Designing a minibinder against RecX

An isoleucine at the end of a helix, with a leucine on one side and a pair of arginines on the other, marks this site on RecX, a regulatory protein from Gammaproteobacteria. The starting design, a 71-residue minibinder, lays two helices against it.

Target sequence: MLELPENYKAIKEACLQYLIRREHSQQELLQKVSAKGFIKQDIIYVIAELIEQGLQSDARFAESYARSRVHKGFGPLRIQAELQQRGVSDCQFNSAVEDIAGSWQALLEQVYSKKYGNEAALDIKEKLKRSRFLQQRGFPNDMVHQLFKQRSL

Starting binder: DNDEDFEKLLEGLLEPIKKLLEVLGDPPDDEEDKEEREIKIEDYMDRIRLGIKILRIFLKEEDDDDDDDKD

Predicted starting complex, target first:
């Protein structure tokens, strides 16, 4: 339709009320505004305009979301999966970890030390248990393996 | 109505402003905290600038609606 959707002004107002408070993904806005009873096709039209105006950005949302998760000690694989659940698949968020911990490896070191300290020598059973915990936090297996190599001496 | 909608937008903008004020009231202890604080300040300033843009767009649309009839 080349003309404005019915309820265009009401939909735009609802979106702006969410966006002025914090970043939202496109999927978040669609779900929240759909819950108010508006037609999805009309909401998508309005969101496309908000993107063009720079008022909505999945990239900014991804960065904001990632900062919150990095502060809680979550790794990149888990953050990526959580962003995908929120409709954001291909946005970069490495700046979040760079600003907060310096690197994903540095964050992993911090998470490990906080939970386990600097205990000497681990048996294989304890290494596997700790590896599973760190992988559940979203750190890649190769990073966890390298962490253990650096510390097992 | 438009006045009520404008007031709600202004109230929503208070959220990032309050967070900026919290960061400004918590001075850093060392150089790493100083850099982290400056990043937070810039992030909240960008949020506020975006909120101001939202308000300007809202007011521009009200002006277009109000200007259509003169006699």
């Amino acid at each position: 339709m080349l003309e404005l959707p019915e309820n265009y002004k009401a939909i735009k107002e609802a979106c702006l009320q969410y966006l002025i408070r914090r970043e939202h993904s496109q999927q978040e806005l669609l779900q929240k505004v759909s819950a108010k009873g508006f037609i999805k096709q009309d909401i998508i039209y309005v969101i496309a305009e908000l993107i063009e105006q720079g008022l909505q950005s999945d990239a900014r949302f991804a960065e904001s979301y990632a900062r919150s998760r990095v502060h809680k000690g979550f790794g990149p694989l888990r953050i990526q999966a959580e962003l995908q659940q929120r409709g954001v698949s291909d946005c970069q968020f490495n700046s979040a970890v760079e600003d907060i911990a310096g690197s994903w490896q540095a964050l992993l070191e911090q998470v490990y030390s906080k939970k386990y300290g600097n205990e000497a020598a681990l048996d294989i059973k304890e290494k596997l248990k700790r590896s599973r915990f760190l992988q559940q936090r979203g750190f890649p297996n190769d990073m966890v393996h390298q962490l253990f190599k650096q510390r097992s001496l | 109505d438009n006045d009520e909608d404008f007031e709600k937008l202004l109230e929503g903008l208070l959220e990032p402003i309050k967070k900026l004020l919290e960061v400004l009231g918590d001075p850093p202890d060392d150089e790493e905290d100083k850099e982290e604080r400056e990043i937070k300040i810039e992030d909240y300033m960008d949020r506020i600038r975006l909120g101001i843009k939202i308000l300007r767009i809202f007011l521009k649309e009200e002006d277009d609606d109000d200007d259509d009839d003169k006699d």

All structures are models, and whether a substitution helps, harms or spares binding is computed rather than measured. Each mutant is made from, and compared with, the best design so far, called the reference. Substitutions are always in the binder.

1. Gly12Trp + Leu50Trp is predicted to bind far worse, and yields no reliable pose. Gly12, on the first helix, only grazes target Ile20 and Arg21, while Leu50, on the second, packs against target Leu55. Two indole rings may be more than this space can hold, though either could be responsible.

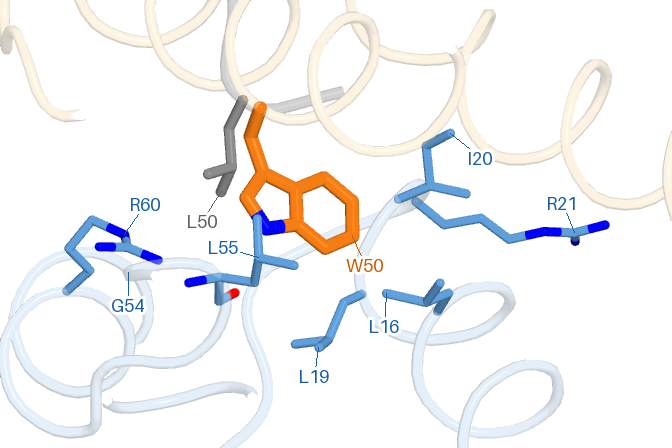
Leu50Trp overlaid on the earlier pose, with the old side chain gray, the new one orange, and target residues, including Leu19, Leu55 and Arg60, blue. Only one of the repeated predictions is pictured each time, with dashes for its possible hydrogen bonds; the text follows the consensus of the predictions, so the two can differ.

2. Asp5Val makes the modelled interaction stronger and becomes the reference. Asp5, on the first helix, has a backbone hydrogen bond with target Gln17 but puts its carboxylate beside target Glu13. Valine gives up the bond and keeps the packing on Glu13, while binder Lys8 settles against Gln17. Relief of charge repulsion is the likely benefit.

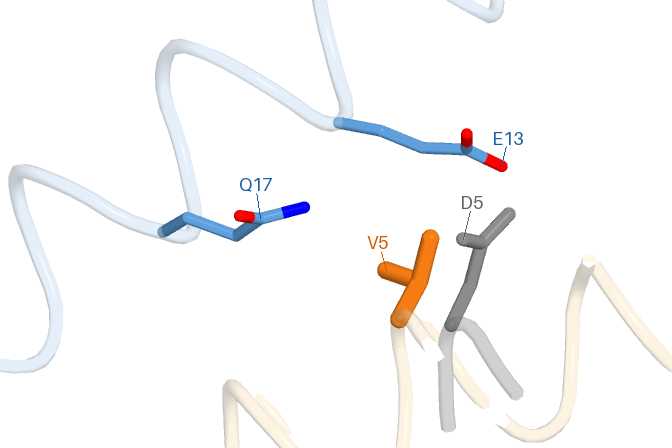
Asp5Val with target Glu13 and Gln17.

3. Ile39His + Asp43Thr + Leu50Thr is predicted to bind worse. On the second helix, His39 trades packing on target Asp99 for packing and a hydrogen bond with target Arg67. Thr43, however, loses the salt bridge to that arginine, and Thr50 hardly reaches target Leu55. The losses seem to outweigh the gain, but their shares cannot be separated.

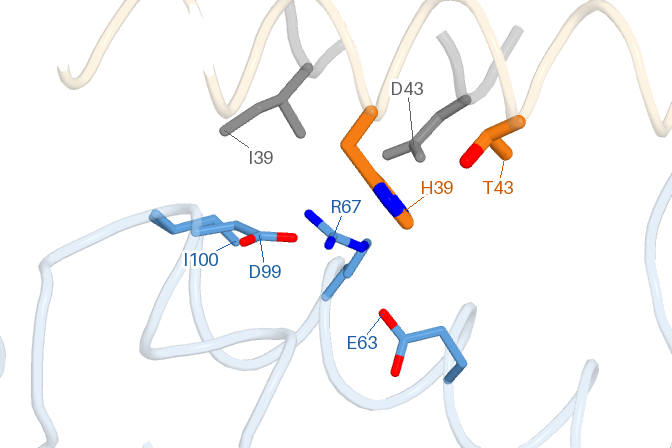
Ile39His and Asp43Thr with target Glu63, Arg67, Asp99 and Ile100.

4. With Leu9Tyr the modelled interaction gets far weaker, and no convincing pose remains. Leu9 nestles among target Leu16, Gln17 and Ile20. A longer, rigid ring with a polar tip probably cannot fit where the branched aliphatic side chain does.

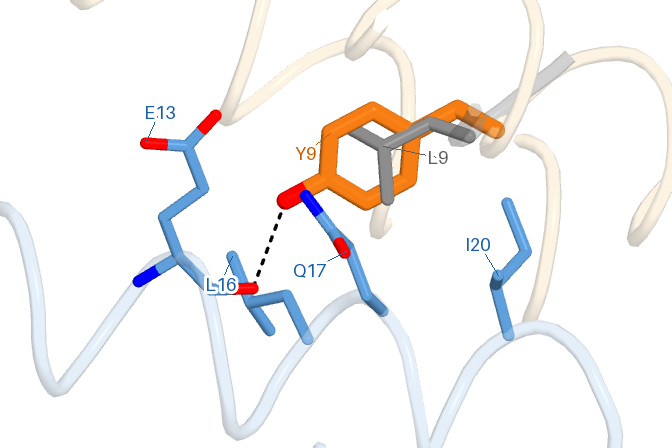
Leu9Tyr with target Glu13, Leu16, Gln17 and Ile20.

5. Ile39Phe is predicted to bind far better and is the new reference. Where isoleucine leans on target Asp99, phenylalanine packs against target Arg67, His71 and Ile100, neighbours well suited to a broad aromatic face. The rest of the interface adjusts: binder Glu36 and Glu61 gain hydrogen bonds to target His71 and Gln53 respectively, and binder Phe58 meets target Leu16. These gains apparently outweigh the loss of binder Asp43's salt bridge, Leu13's packing and Arg47's hydrogen bond to the target backbone.

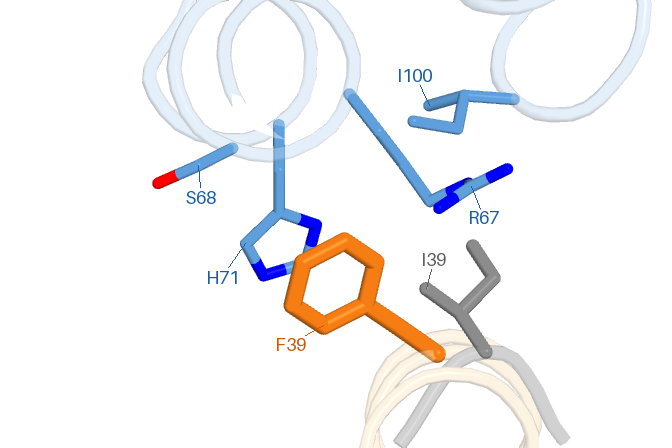
Ile39Phe with target Arg67, Ser68, His71 and Ile100, the old binder superimposed on the new pose.

6. Glu35Gln + Leu50Met leaves predicted binding about the same, so the reference stays. Neither residue at 35 holds a lasting contact, and methionine, also sizeable and nonpolar, takes over leucine's packing on target Leu55. A hydrogen bond from binder Lys53 to the backbone of target Gln53 appears, to no evident benefit.

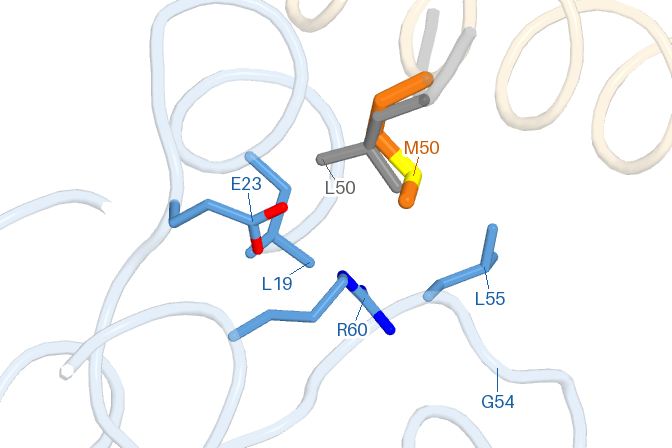
Leu50Met with target Leu19, Glu23, Gly54, Leu55 and Arg60.

7. For Arg47Asn + Lys53Ala, the modelled interaction is much weaker. Arg47 only brushes target Arg21, and asparagine is similarly loose along target Ile20 to Glu23. Ala53 largely gives up lysine's packing on target Leu55. Elsewhere, binder Phe39 leaves target Ile100 and binder Phe58 leaves target Leu16, although other packing forms. These shifts do not readily explain so large a drop.

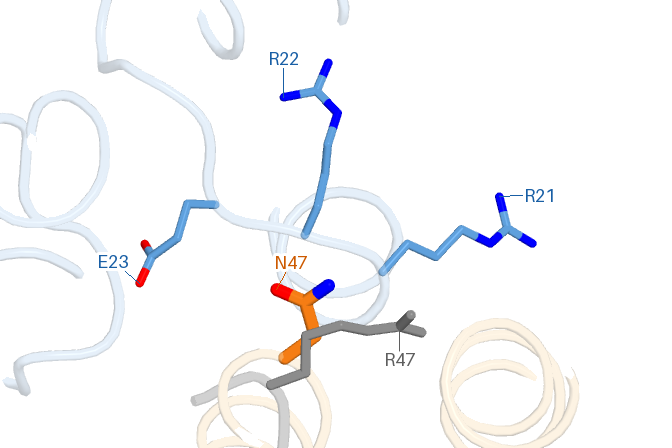
Arg47Asn with target Arg21, Arg22 and Glu23.

8. Asn2Ser + Glu42Arg is predicted to bind better, and both substitutions are carried forward. Ser2 turns a glancing contact into a hydrogen bond with target Lys9. Glu42 scarcely meets target Arg67, whereas Arg42 packs on it and forms a salt bridge with target Asp99. That carboxylate plausibly offsets the closeness of two positive charges, but either substitution could supply the gain.

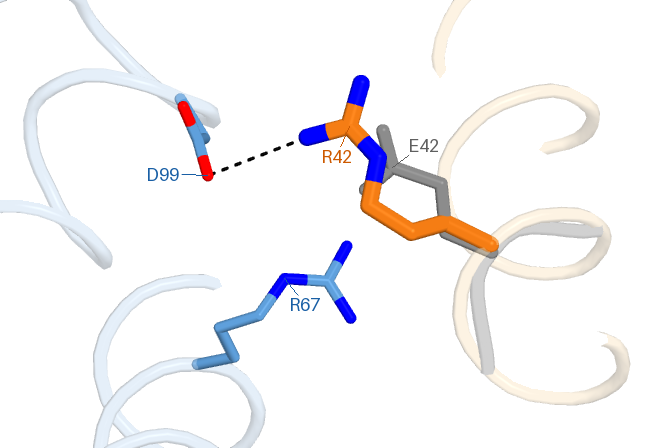
Glu42Arg with target Arg67 and Asp99.

9. Glu35Ser makes no appreciable difference to predicted binding and is set aside. Serine, like glutamate, finds no steady partner, which suggests that position 35 contributes little. Binder Arg42 adds a salt bridge to target Glu63 without changing the outcome.

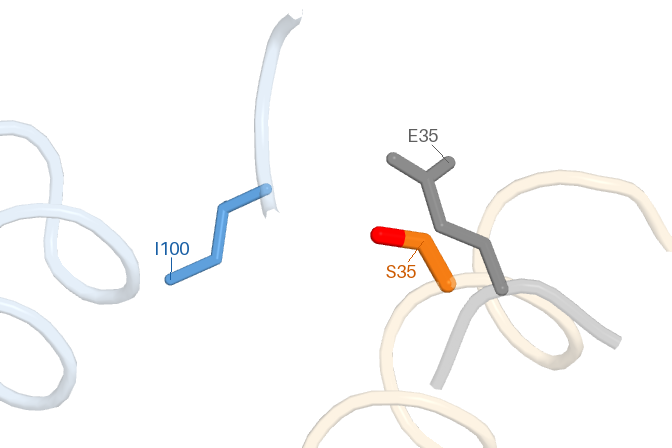
Gl35Ser with target Ile100.

10. Gly12Val + Leu50Asn is predicted to bind far worse, with no dependable pose to inspect. Valine adds bulk beside target Ile20, and asparagine puts a polar amide where leucine covers target Leu55. Losing that hydrophobic contact is a plausible cause, though this pair alone cannot establish it.

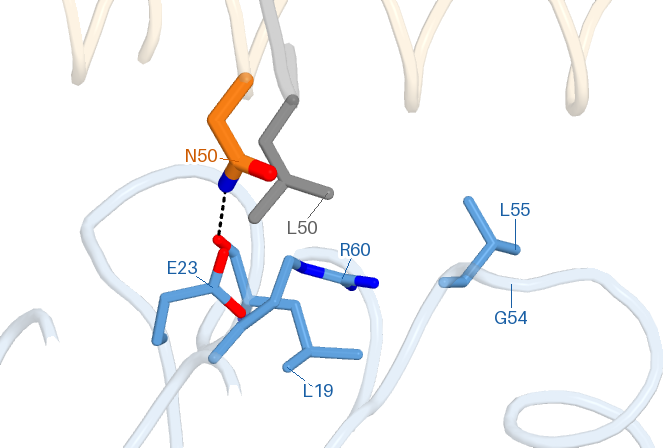
Leu50Asn with target Leu19, Glu23, Gly54, Leu55 and Arg60.

11. The modelled interaction gets weaker with Glu35Ser + Glu36Asp + Leu50Ser. Ser35 again has no stable contact, and Asp36 keeps the hydrogen bond to target His71 while also packing on it. Ser50 lets go of target Leu55 and merely grazes target Glu23, making it the likeliest cause.

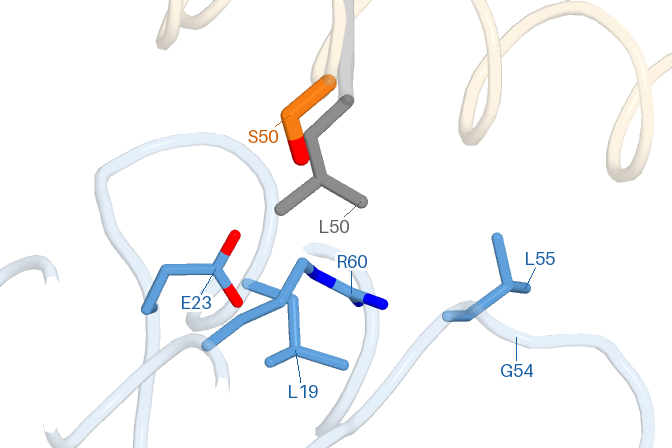
Leu50Ser with target Leu19, Glu23, Gly54, Leu55 and Arg60.

12. Pro16His + Lys53Ala + Arg56Thr is predicted to bind better and takes over as the reference. Pro16, on the first helix, has no steady contact, but histidine packs on target Arg21 and hydrogen-bonds to the backbone of Ile20 and Arg21, where the target helix ends. Ala53 retains only a slight touch on target Leu55, and position 56 has no lasting partner before or after. His16 is the natural explanation, though it is not tested alone. Since Ala53 is tolerated here, suspicion for mutant 7 shifts toward Arg47Asn.

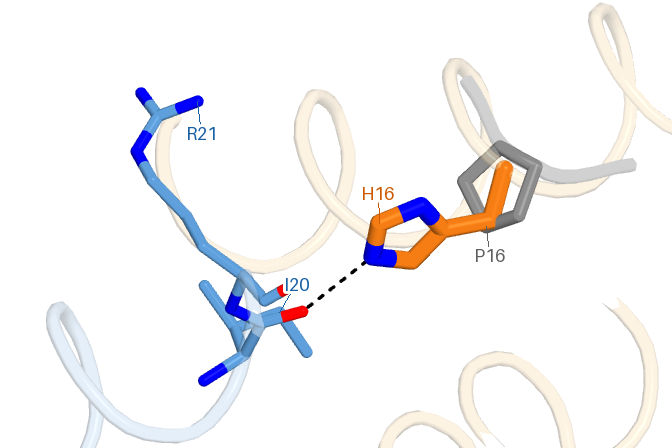
Pro16His with target Ile20 and Arg21.

13. Gly12Val + Glu36Asp leaves the modelled interaction essentially unchanged and is not kept. Val12 packs on target Ile20 and Arg21, where glycine hardly touches, and Asp36 both bonds to and packs on target His71. The extra contact brings no clear return.

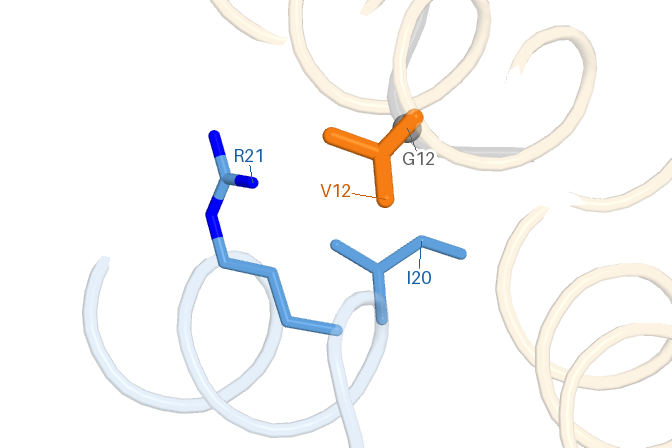
Gly12Val with target Ile20 and Arg21.

14. Glu36Asp alone is predicted to bind about as well as the reference, which stands. The shorter carboxylate still hydrogen-bonds to target His71 and adds packing there, while binder Phe39 slips off target Ile100. Either acid seems to serve, which further implicates Ser50 in mutant 11.

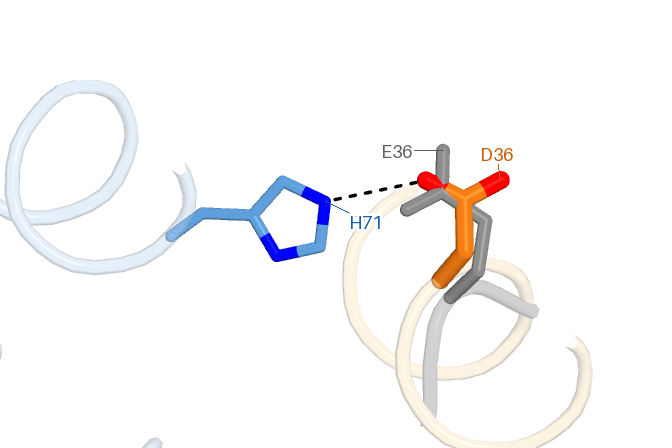
Glu36Asp with target His71.

15. With Asp3Arg + Asp71Gln, predicted binding holds level and the reference is retained. Position 3, early in the first helix, and position 71, in the tail, make no steady target contact before or after, so their charges probably matter little. Binder Phe39 again loses target Ile100 without apparent cost.

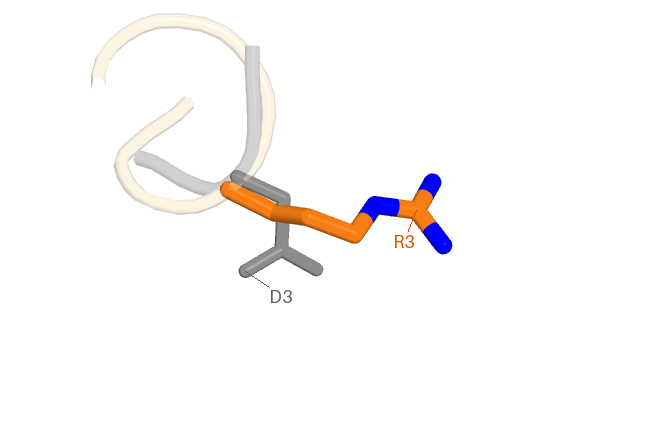
Asp3Arg, with no target residue near enough to draw.

16. Gly12Val alone also preserves the modelled interaction without improving it, and is not adopted. Valine again packs on target Ile20 and Arg21, so there is room for a small side chain. This points to Leu50Asn as the trouble in mutant 10, although the reference has changed since then.

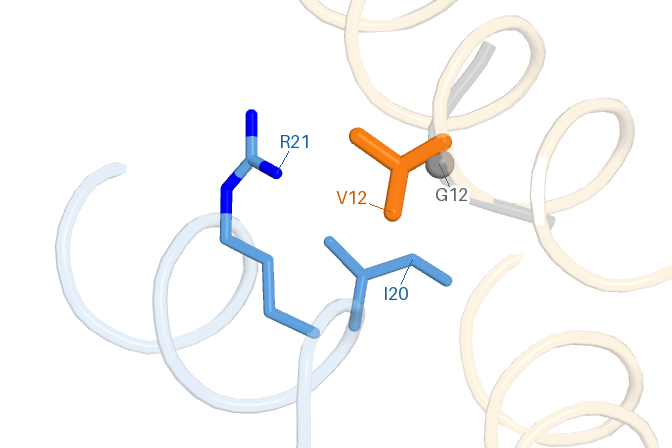
Gly12Val with target Ile20 and Arg21.

The best design overall is mutant 12, predicted to bind far better than the start. It carries Asn2Ser + Asp5Val + Pro16His + Ile39Phe + Glu42Arg + Lys53Ala + Arg56Thr.

Final binder: DSDEVFEKLLEGLLEHIKKLLEVLGDPPDDEEDKEEREFKIRDYMDRIRLGIAILTIFLKEEDDDDDDDKD

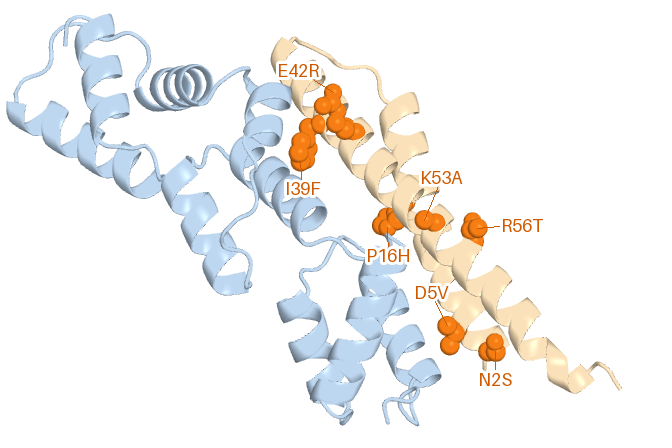
The final complex, with the target pale blue, the binder pale orange, and side chains that differ from the start as orange spheres.

For this target, the predictions favor aliphatic cover for the patch formed by target Leu16, Leu19, Ile20 and Leu55, supplied by binder Leu9, Leu50, Ile54 and Ile57. Position 50 accepts leucine or methionine, whereas every mutant with a small polar residue or tryptophan there fares worse, always alongside other substitutions. Further along, the predictions strongly favor phenylalanine at 39, against target Arg67, Ser68, His71 and Ile100, and they prefer valine to aspartate at 5, beside target Glu13.

Around these contacts, the favored design places His16 and Arg47 on the target backbone near Arg21, Arg42 against target Asp99, and an acid at 36 against target His71. Binder Glu32 and Glu61 pair with target Lys114 and Lys12 respectively. Positions 3, 35 and 71 tolerate the changes tried, and 12 takes glycine or valine. The things to avoid are an acid at 5, tyrosine at 9, the loss of a sizeable nonpolar side chain at 50 and, less certainly, asparagine at 47.